The target is a PIN domain-containing protein from cyanobacteria (Cyanophyceae), and the sequence used here may be a single domain of it. The site is mostly helical, with a hydrophobic patch bordered by acidic and polar residues.

Target sequence: MNRKKTYIDSGVLLTAFGGIHSISIRANSILNDENREFVSSQFVKLEVLPKAIYHQQQDETDFYEPFFSAVSYWATDSE

The binder is a nanobody, with this starting sequence: DVQLQASGGGSVQAGGSLRLSCVASQNMSDIKYMGWYRQVPGSQRERVALIFGGITIYAGSVEGRFTISRDNAKNSIYLQMNNLKPEDSAVYYCRAYAGRSYWGQGTQVTVSS

Computed backbone of the complex, before any changes:
């Protein structure tokens, strides 16, 4: 069965990490869905990771890094 | 208000195995991720393994030897530790993130050569 390709932007990651209970649960349900194949971009990674690393926000980096390890296709490598 | 009980530590010879357990006091639906960390005296606590939904990640030094798993029915995560080495000796802490970090008490693992 083909998994649903789902583009994940920085808004979904930020909402899943720090959003209020109901919207955070919805965003997390997307990220936890094993029937989805994740697509993201290097721009999304640059938007969320360097700031969290610089400010030593381990809770936040530990949230993003599993997601980025699971990205199957990086959509924005155009030249 | 998440309480974590870690257990399963002990002494073992190099090459041996141990299984750590961590039981959470609350339903796992509010927990965004869980993991295992370890610390030797005088060093910073280092990440060993994380589980986030169906995604697992490992420190390079333990990959292939350690396996994190989750049992939602028992509100538990586990760390299966195979082919243990003396450098794996540490206090192992479980962690849950649910809007803030919650830490277990720690369980000592001692690996002798």
């Amino acid at each position: 069965m083909n998994r649903k390709k789902t583009y994940i932007d920085s808004g979904v990651l930020l909402t899943a990490f720090g959003g209020i209970h109901s919207i955070s649960i919805r965003a997390n349900s997307i990220l936890n869905d094993e029937n989805r194949e994740f697509v993201s971009s290097q721009f999304v990674k640059l938007e969320v990771l360097p700031k969290a690393i610089y400010h030593q926000q381990q809770d936040e980096t530990d949230f993003y890094e599993p997601f980025f390890s699971a990205v199957s296709y990086w959509a924005t490598d155009s030249e | 208000d998440v309480q974590l009980q870690a257990s399963g530590g002990g002494s073992v010879q190099a090459g041996g195995s141990l299984r750590l357990s961590c039981v959470a006091s609350q339903n796992m639906s509010d927990i965004k991720y869980m993991g295992w960390y370890r610390q030797v005296p005088g060093s910073q606590r280092e990440r060993v393994a994380l589980i986030f939904g169906g995604i697992t990640i490992y420190a390079g030094s333990v990959e292939g030897r350690f396996t994190i798993s989750r049992d939602n029915a028992k509100n538990s995560i586990y760390l299966q530790m195979n082919n243990l080495k003396p450098e794996d000796s540490a206090v192992y802490y479980c962690r849950a993130y649910a809007g803030r970090s919650y830490w277990g008490q720690g369980t000592q693992v001692t690996v002798s050569s």

Numbering runs sequentially along each chain rather than by an antibody scheme. All structures and binding outcomes here are computed predictions, and none has been measured. Every edit is in the binder, and each trial is compared with the incumbent, the best design so far.

What happens when Y97K and S101Y are made together in CDR3? The predicted effect is negative. In the starting design, Y97 rests against target F17 and D59, and S101 donates a hydrogen bond to D59. The variant cannot be placed reliably on the target, so its contacts are unknown. Losing either the aromatic ring or the compact hydrogen-bond donor could be responsible.

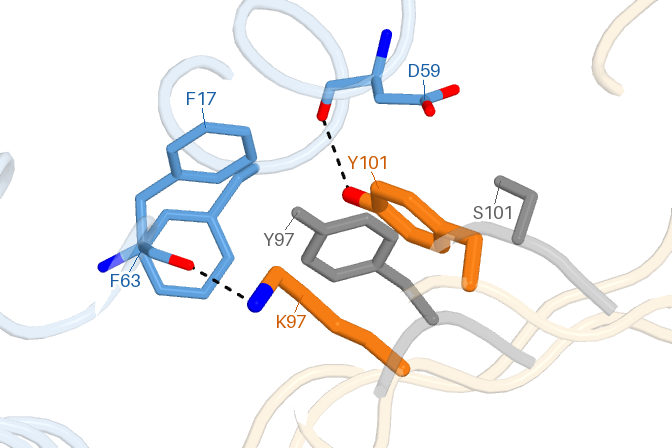
Y97K and S101Y near target F17, D59 and F63, with old side chains gray, new ones orange and target residues blue. Each close-up shows one of several predicted models, with close polar atoms joined by dashes; some don't hold up in repeat predictions, and the text doesn't count them.

How does the design respond to Y33G in CDR1 with F52Q in CDR2? Predicted binding is essentially unchanged, and the starting design stays. Glycine gives up the tyrosine's packing on target D62 and F63 and its hydrogen bond to the D59 backbone. Q52 loses target L31 but keeps F63 and P66, adding a hydrogen bond to the F63 backbone. Binder R95 also loses its salt bridge to D62. Either these contacts matter little or the gains and losses cancel.

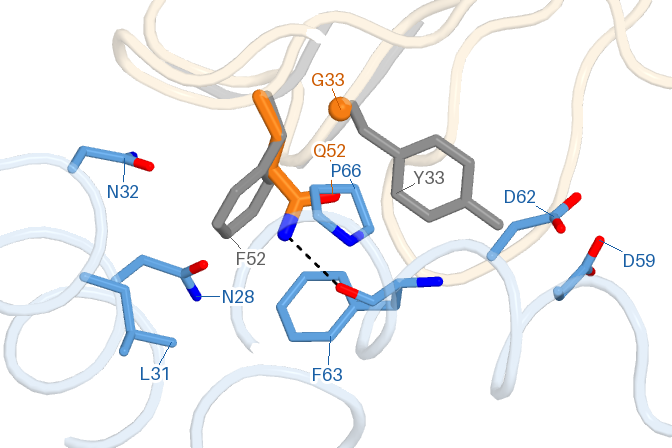
F52Q and Y33G beside target L31, D59, D62, F63 and P66.

What comes of pairing F52M with G54Y in CDR2? The modelled interface improves, and this becomes the incumbent. M52 keeps target F63 and P66 and exchanges L31 for F67. Where glycine only grazed target E34, Y54 lies against both N32 and E34. A flexible methionine may fit the hydrophobic patch well while the tyrosine covers its rim, though the credit cannot be divided.

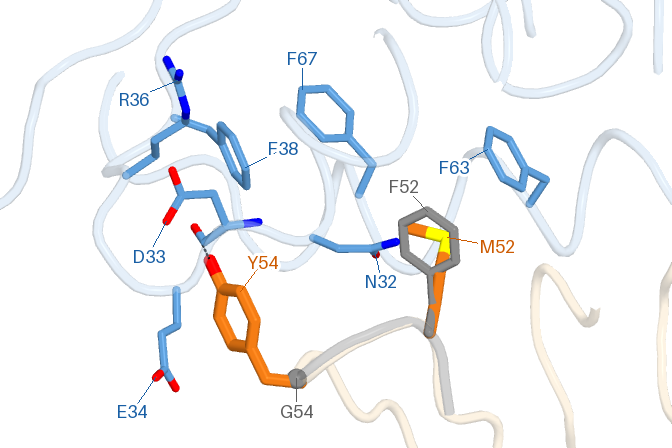
F52M and G54Y with target N32, E34, F63 and F67.

What does M52D do on its own? It is predicted to weaken binding sharply. Aspartate still meets target F63 and P66 but falls short of F67. The likely cost is burying a charge among hydrophobic residues, where nothing replaces its lost water. Neutral glutamine was tolerated here in an earlier pair, which suggests that charge matters more than polarity alone.

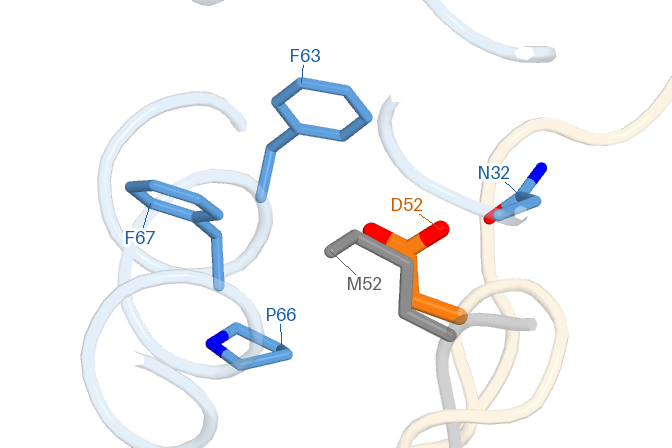
M52D facing target F63, P66 and F67.

Where do Y54T, I55R and S101T lead? The combination is computed to be unfavorable. T54 keeps target E34 but loses N32, and R55 keeps A70 while trading P66 for F38. T101 preserves the hydrogen bond to target D59. The CDR2 edits are the likelier cause, since they shrink one side chain and put a long, charged one against nonpolar residues.

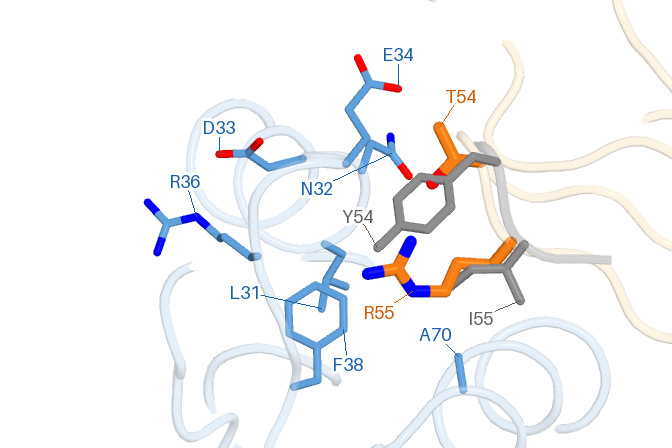
I55R and Y54T near target N32, E34, F38 and A70.

And if the only edit is I55S? The predicted effect is positive, and S55 joins the incumbent. Serine keeps target P66 and lets go of A70, but its neighbors gain: M52 reaches target L31, and the backbones of G53 and T56 form hydrogen bonds with target N32 and S69, respectively. A smaller side chain appears to let the whole loop settle more closely.

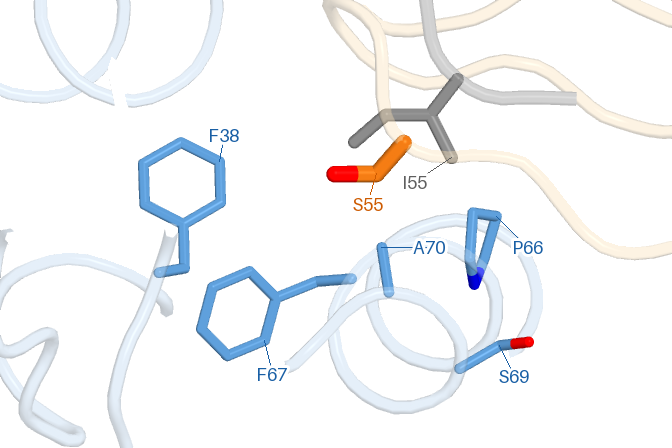
I55S beside target P66, S69 and A70.

How do Y33L, M52L and T56S fare together? The modelled interface deteriorates badly. L33 still touches target D62 and F63 but cannot make the tyrosine's hydrogen bond to the D59 backbone. Branched L52 keeps target F63, P66 and F67 while losing L31. S56 loses the backbone hydrogen bond to target S69, and binder I57 also leaves S69. These conservative-looking edits may together unseat CDR2.

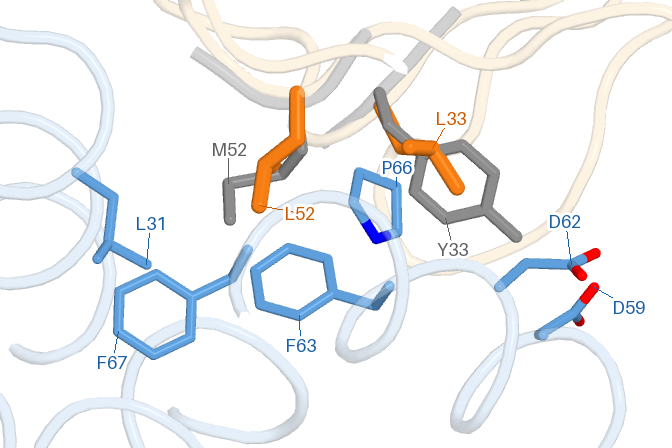
M52L and Y33L among target L31, D59, D62, F63 and F67.

What follows from G53S with Y97R? A large loss of binding is predicted. In the incumbent, the G53 backbone bonds to target N32, and Y97 covers F17 and D59. The variant has no dependable docked position, so new contacts cannot explain the result. Serine may restrict a turn that suits glycine, or arginine may be a poor substitute for the ring.

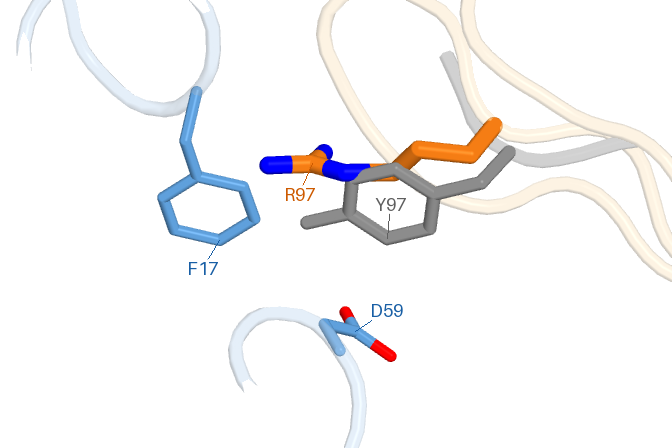
Y97R near target F17 and D59.

What is the effect of G53M with Y54T? It is computed to be strongly unfavorable. M53 leans on target N32 in place of glycine's backbone hydrogen bond. T54 keeps E34, touches N32 and bonds to the target L31 backbone, while binder S55 bonds to the P66 backbone. However, M52 loses target L31 and F67, and I57 loses S69. The new polar contacts apparently fail to repay the lost hydrophobic packing.

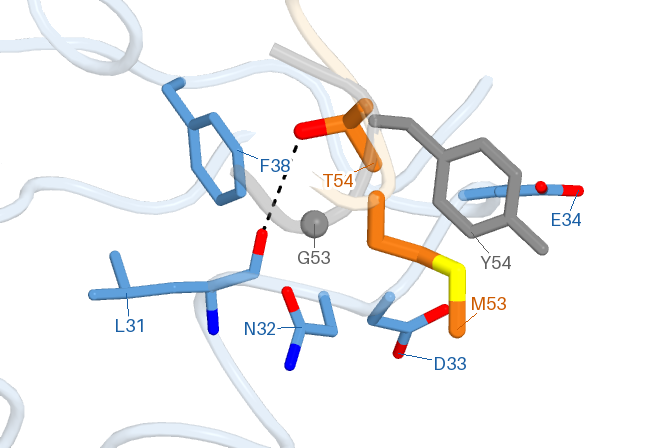
Y54T and G53M alongside target L31, N32 and E34.

How does R95Y in CDR3 compare? The predicted effect is neutral, so the incumbent keeps R95. Salt bridges to target D59 and D62 give way to a hydrogen bond with D59. Binder Y33 gains packing on D59, while L50 loses P66. A positive charge seems optional here, perhaps because salt bridges must compete with water.

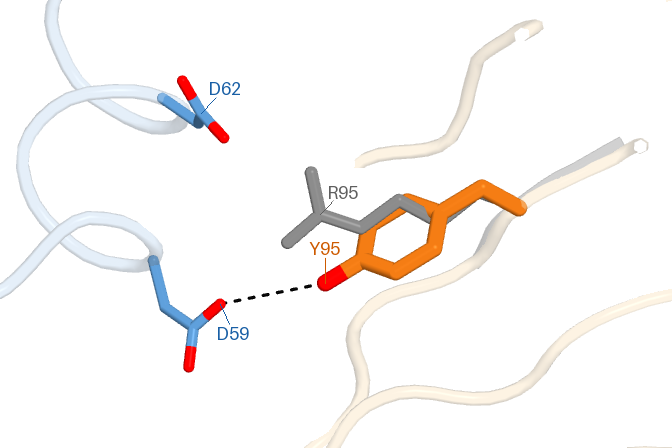
R95Y with target D59 and D62.

What about Y33S, L50P and I57F together? They are predicted to strengthen binding, and all three enter the incumbent. S33 only brushes target F63, giving up the tyrosine's packing and its bond to the D59 backbone. P50 keeps the leucine's contacts with target D62 and P66, and F57 keeps E65 and P66 but not S69. Framework Y37 now packs against D62, while R95 loses its salt bridge to that residue. Smaller residues at 33 and 50 may make room for the target helix, with F57 offering it a broad face, but no edit is isolated.

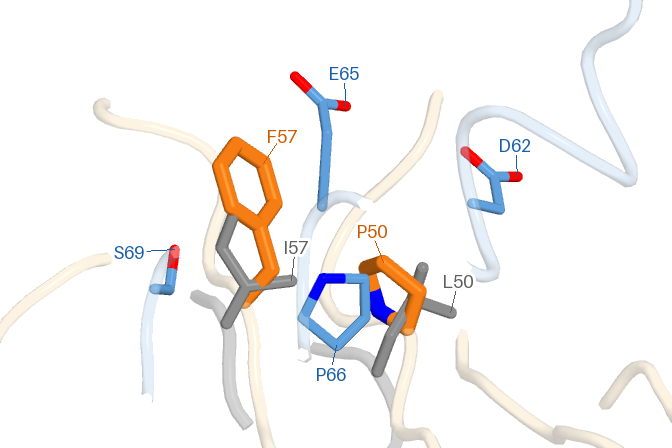
I57F and L50P against target D62, E65, P66 and S69.

What does S55L bring? The modelled interface deteriorates. Serine touched only target P66, whereas leucine also reaches F38, F67 and A70. Extra hydrophobic contact might be expected to help, yet the result agrees with the earlier gain from I55S. Bulk here probably interferes with how the rest of the loop sits.

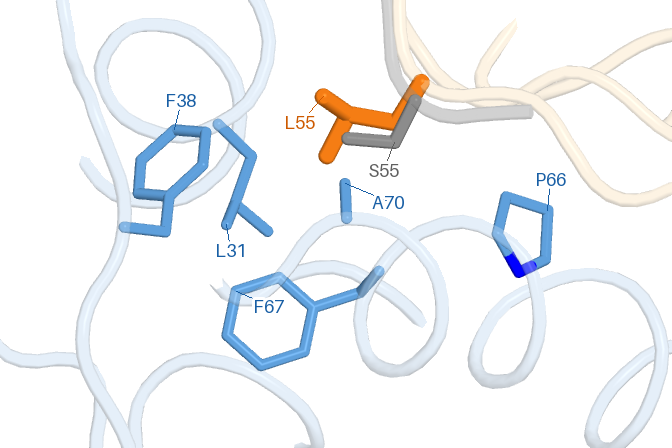
S55L among target F38, P66, F67 and A70.

How do K32S, Y54F and T56G turn out? The predicted effect is strongly negative. K32 in CDR1 bonds to the backbone of target A16, F17 and G19. S32 keeps A16 and the packing on F63 and adds a bond to N28, but loses F17 and G19. F54 still meets target E34, and position 56 remains marginal. Elsewhere, binder S29 gains a backbone bond to N32, S33 packs on F63, and S55 swaps packing on P66 for a bond to its backbone. The lysine's loss is a plausible cause, since its amine suits backbone carbonyls at a helix end, though the other edits may contribute.

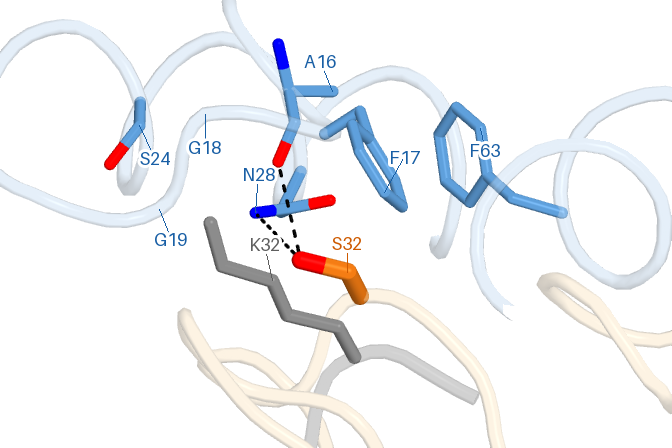
K32S near target A16, F17, G19, N28 and F63.

What results from P50L, Y54E and Y97L? The set is computed to be highly unfavorable. The original residues pack on target D62 and P66, on E34, and on F17 and D59, respectively. No reliable complex emerges for comparison. Repulsion between binder E54 and target E34 is one possibility, and loss of the ring at 97 is another.

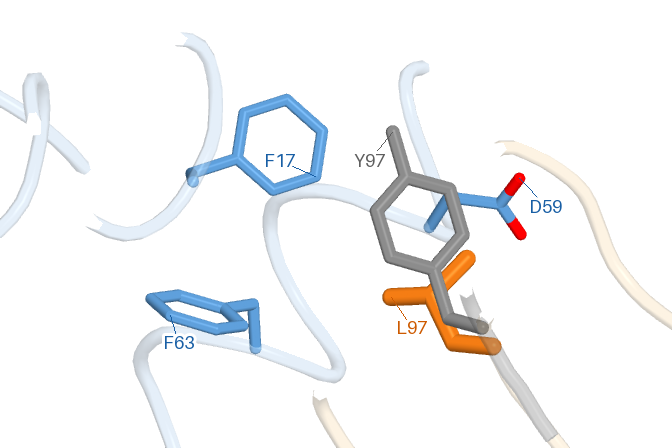
Y97L beside target F17, D59 and F63.

How does Y97R behave when paired with S33G? The pair is predicted to weaken binding greatly. R97 keeps target F17 and D59 and adds a hydrogen bond to the F17 backbone. G33 has no lasting contact where serine had little, and binder K32 slips off target F63. The contacts hardly explain so large a drop. Glycine at 33 was tolerated in an earlier pair, so suspicion leans toward the missing tyrosine.

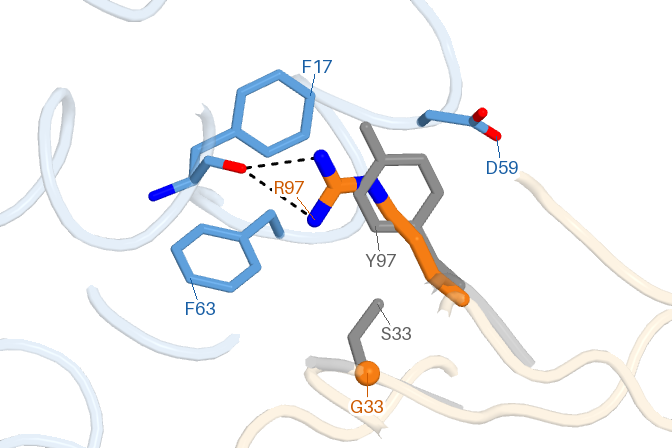
Y97R and S33G with target F17, D59 and F63.

Where do S55Y, F57Y and R95K leave the design? The modelled interface deteriorates markedly. Y55 extends beyond target P66 to F38 and A70, while Y57 keeps E65 and P66. K95 adds a salt bridge with target D62 to the one with D59, and K32 gains a bond to target S24. These gains do not account for the decline, but bulk at 55 is a reasonable suspect, given S55L.

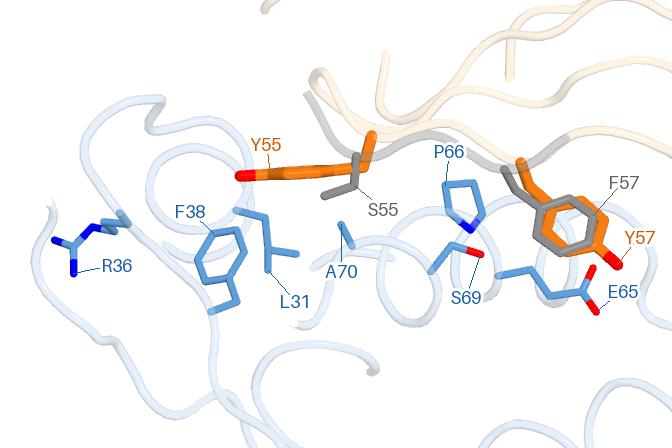
S55Y and F57Y near target F38, E65, P66 and A70.

What does Y54N do by itself? The predicted effect is large and negative. Tyrosine packs against target E34, whereas asparagine scarcely reaches N32 or E34, and a new bond from binder K32 to target S24 does not compensate. This single edit shows that Y54 matters in the model, probably because its broad ring covers the rim of the site.

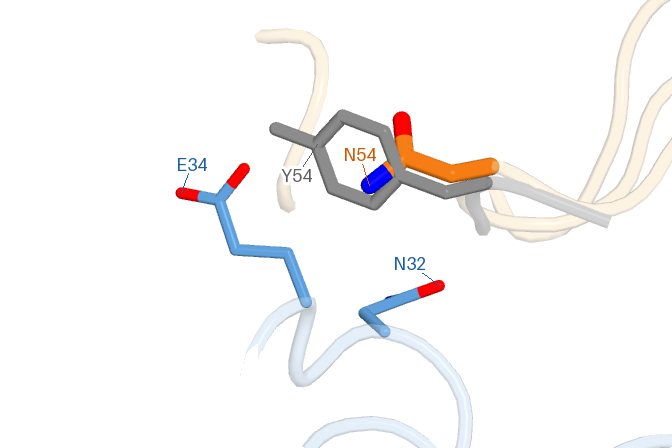
Y54N next to target N32 and E34.

The best design overall is the incumbent formed by Y33S, L50P and I57F, which also carries F52M, G54Y and I55S. It is predicted to bind far better than the starting design, and its interface is modelled with confidence.

Final sequence: DVQLQASGGGSVQAGGSLRLSCVASQNMSDIKSMGWYRQVPGSQRERVAPIMGYSTFYAGSVEGRFTISRDNAKNSIYLQMNNLKPEDSAVYYCRAYAGRSYWGQGTQVTVSS

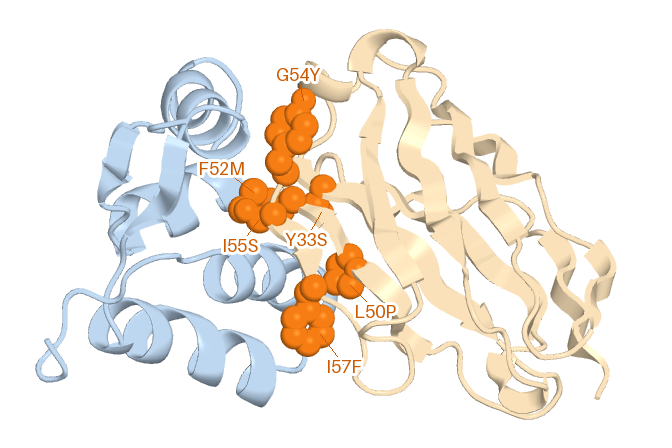
The whole final complex, with the target pale blue, the binder pale orange and side chains that differ from the start as orange spheres.

Against this target, the predictions favor a flexible hydrophobic residue, M52, on the patch formed by target L31, F63, P66 and F67. Around it they favor tyrosine at 54 against target E34, a small residue at 55, and glycine at 53, although that position was never edited alone. S33, P50 and F57 are favored as a group.

The predictions also support keeping K32 against the backbone of target A16, F17 and G19, and Y97 against F17 and D59, with the caveat that both were only replaced alongside other edits. Target D59, D62 and E65 are met by polar and basic partners: binder Y37, R47, R95 and S101. Of these, Y37 and R47 are untested, and position 95 accepts tyrosine about as well as arginine. The models argue against a negative charge at 52, a short polar residue at 54, bulk at 55, and assuming that added contacts mean a better fit.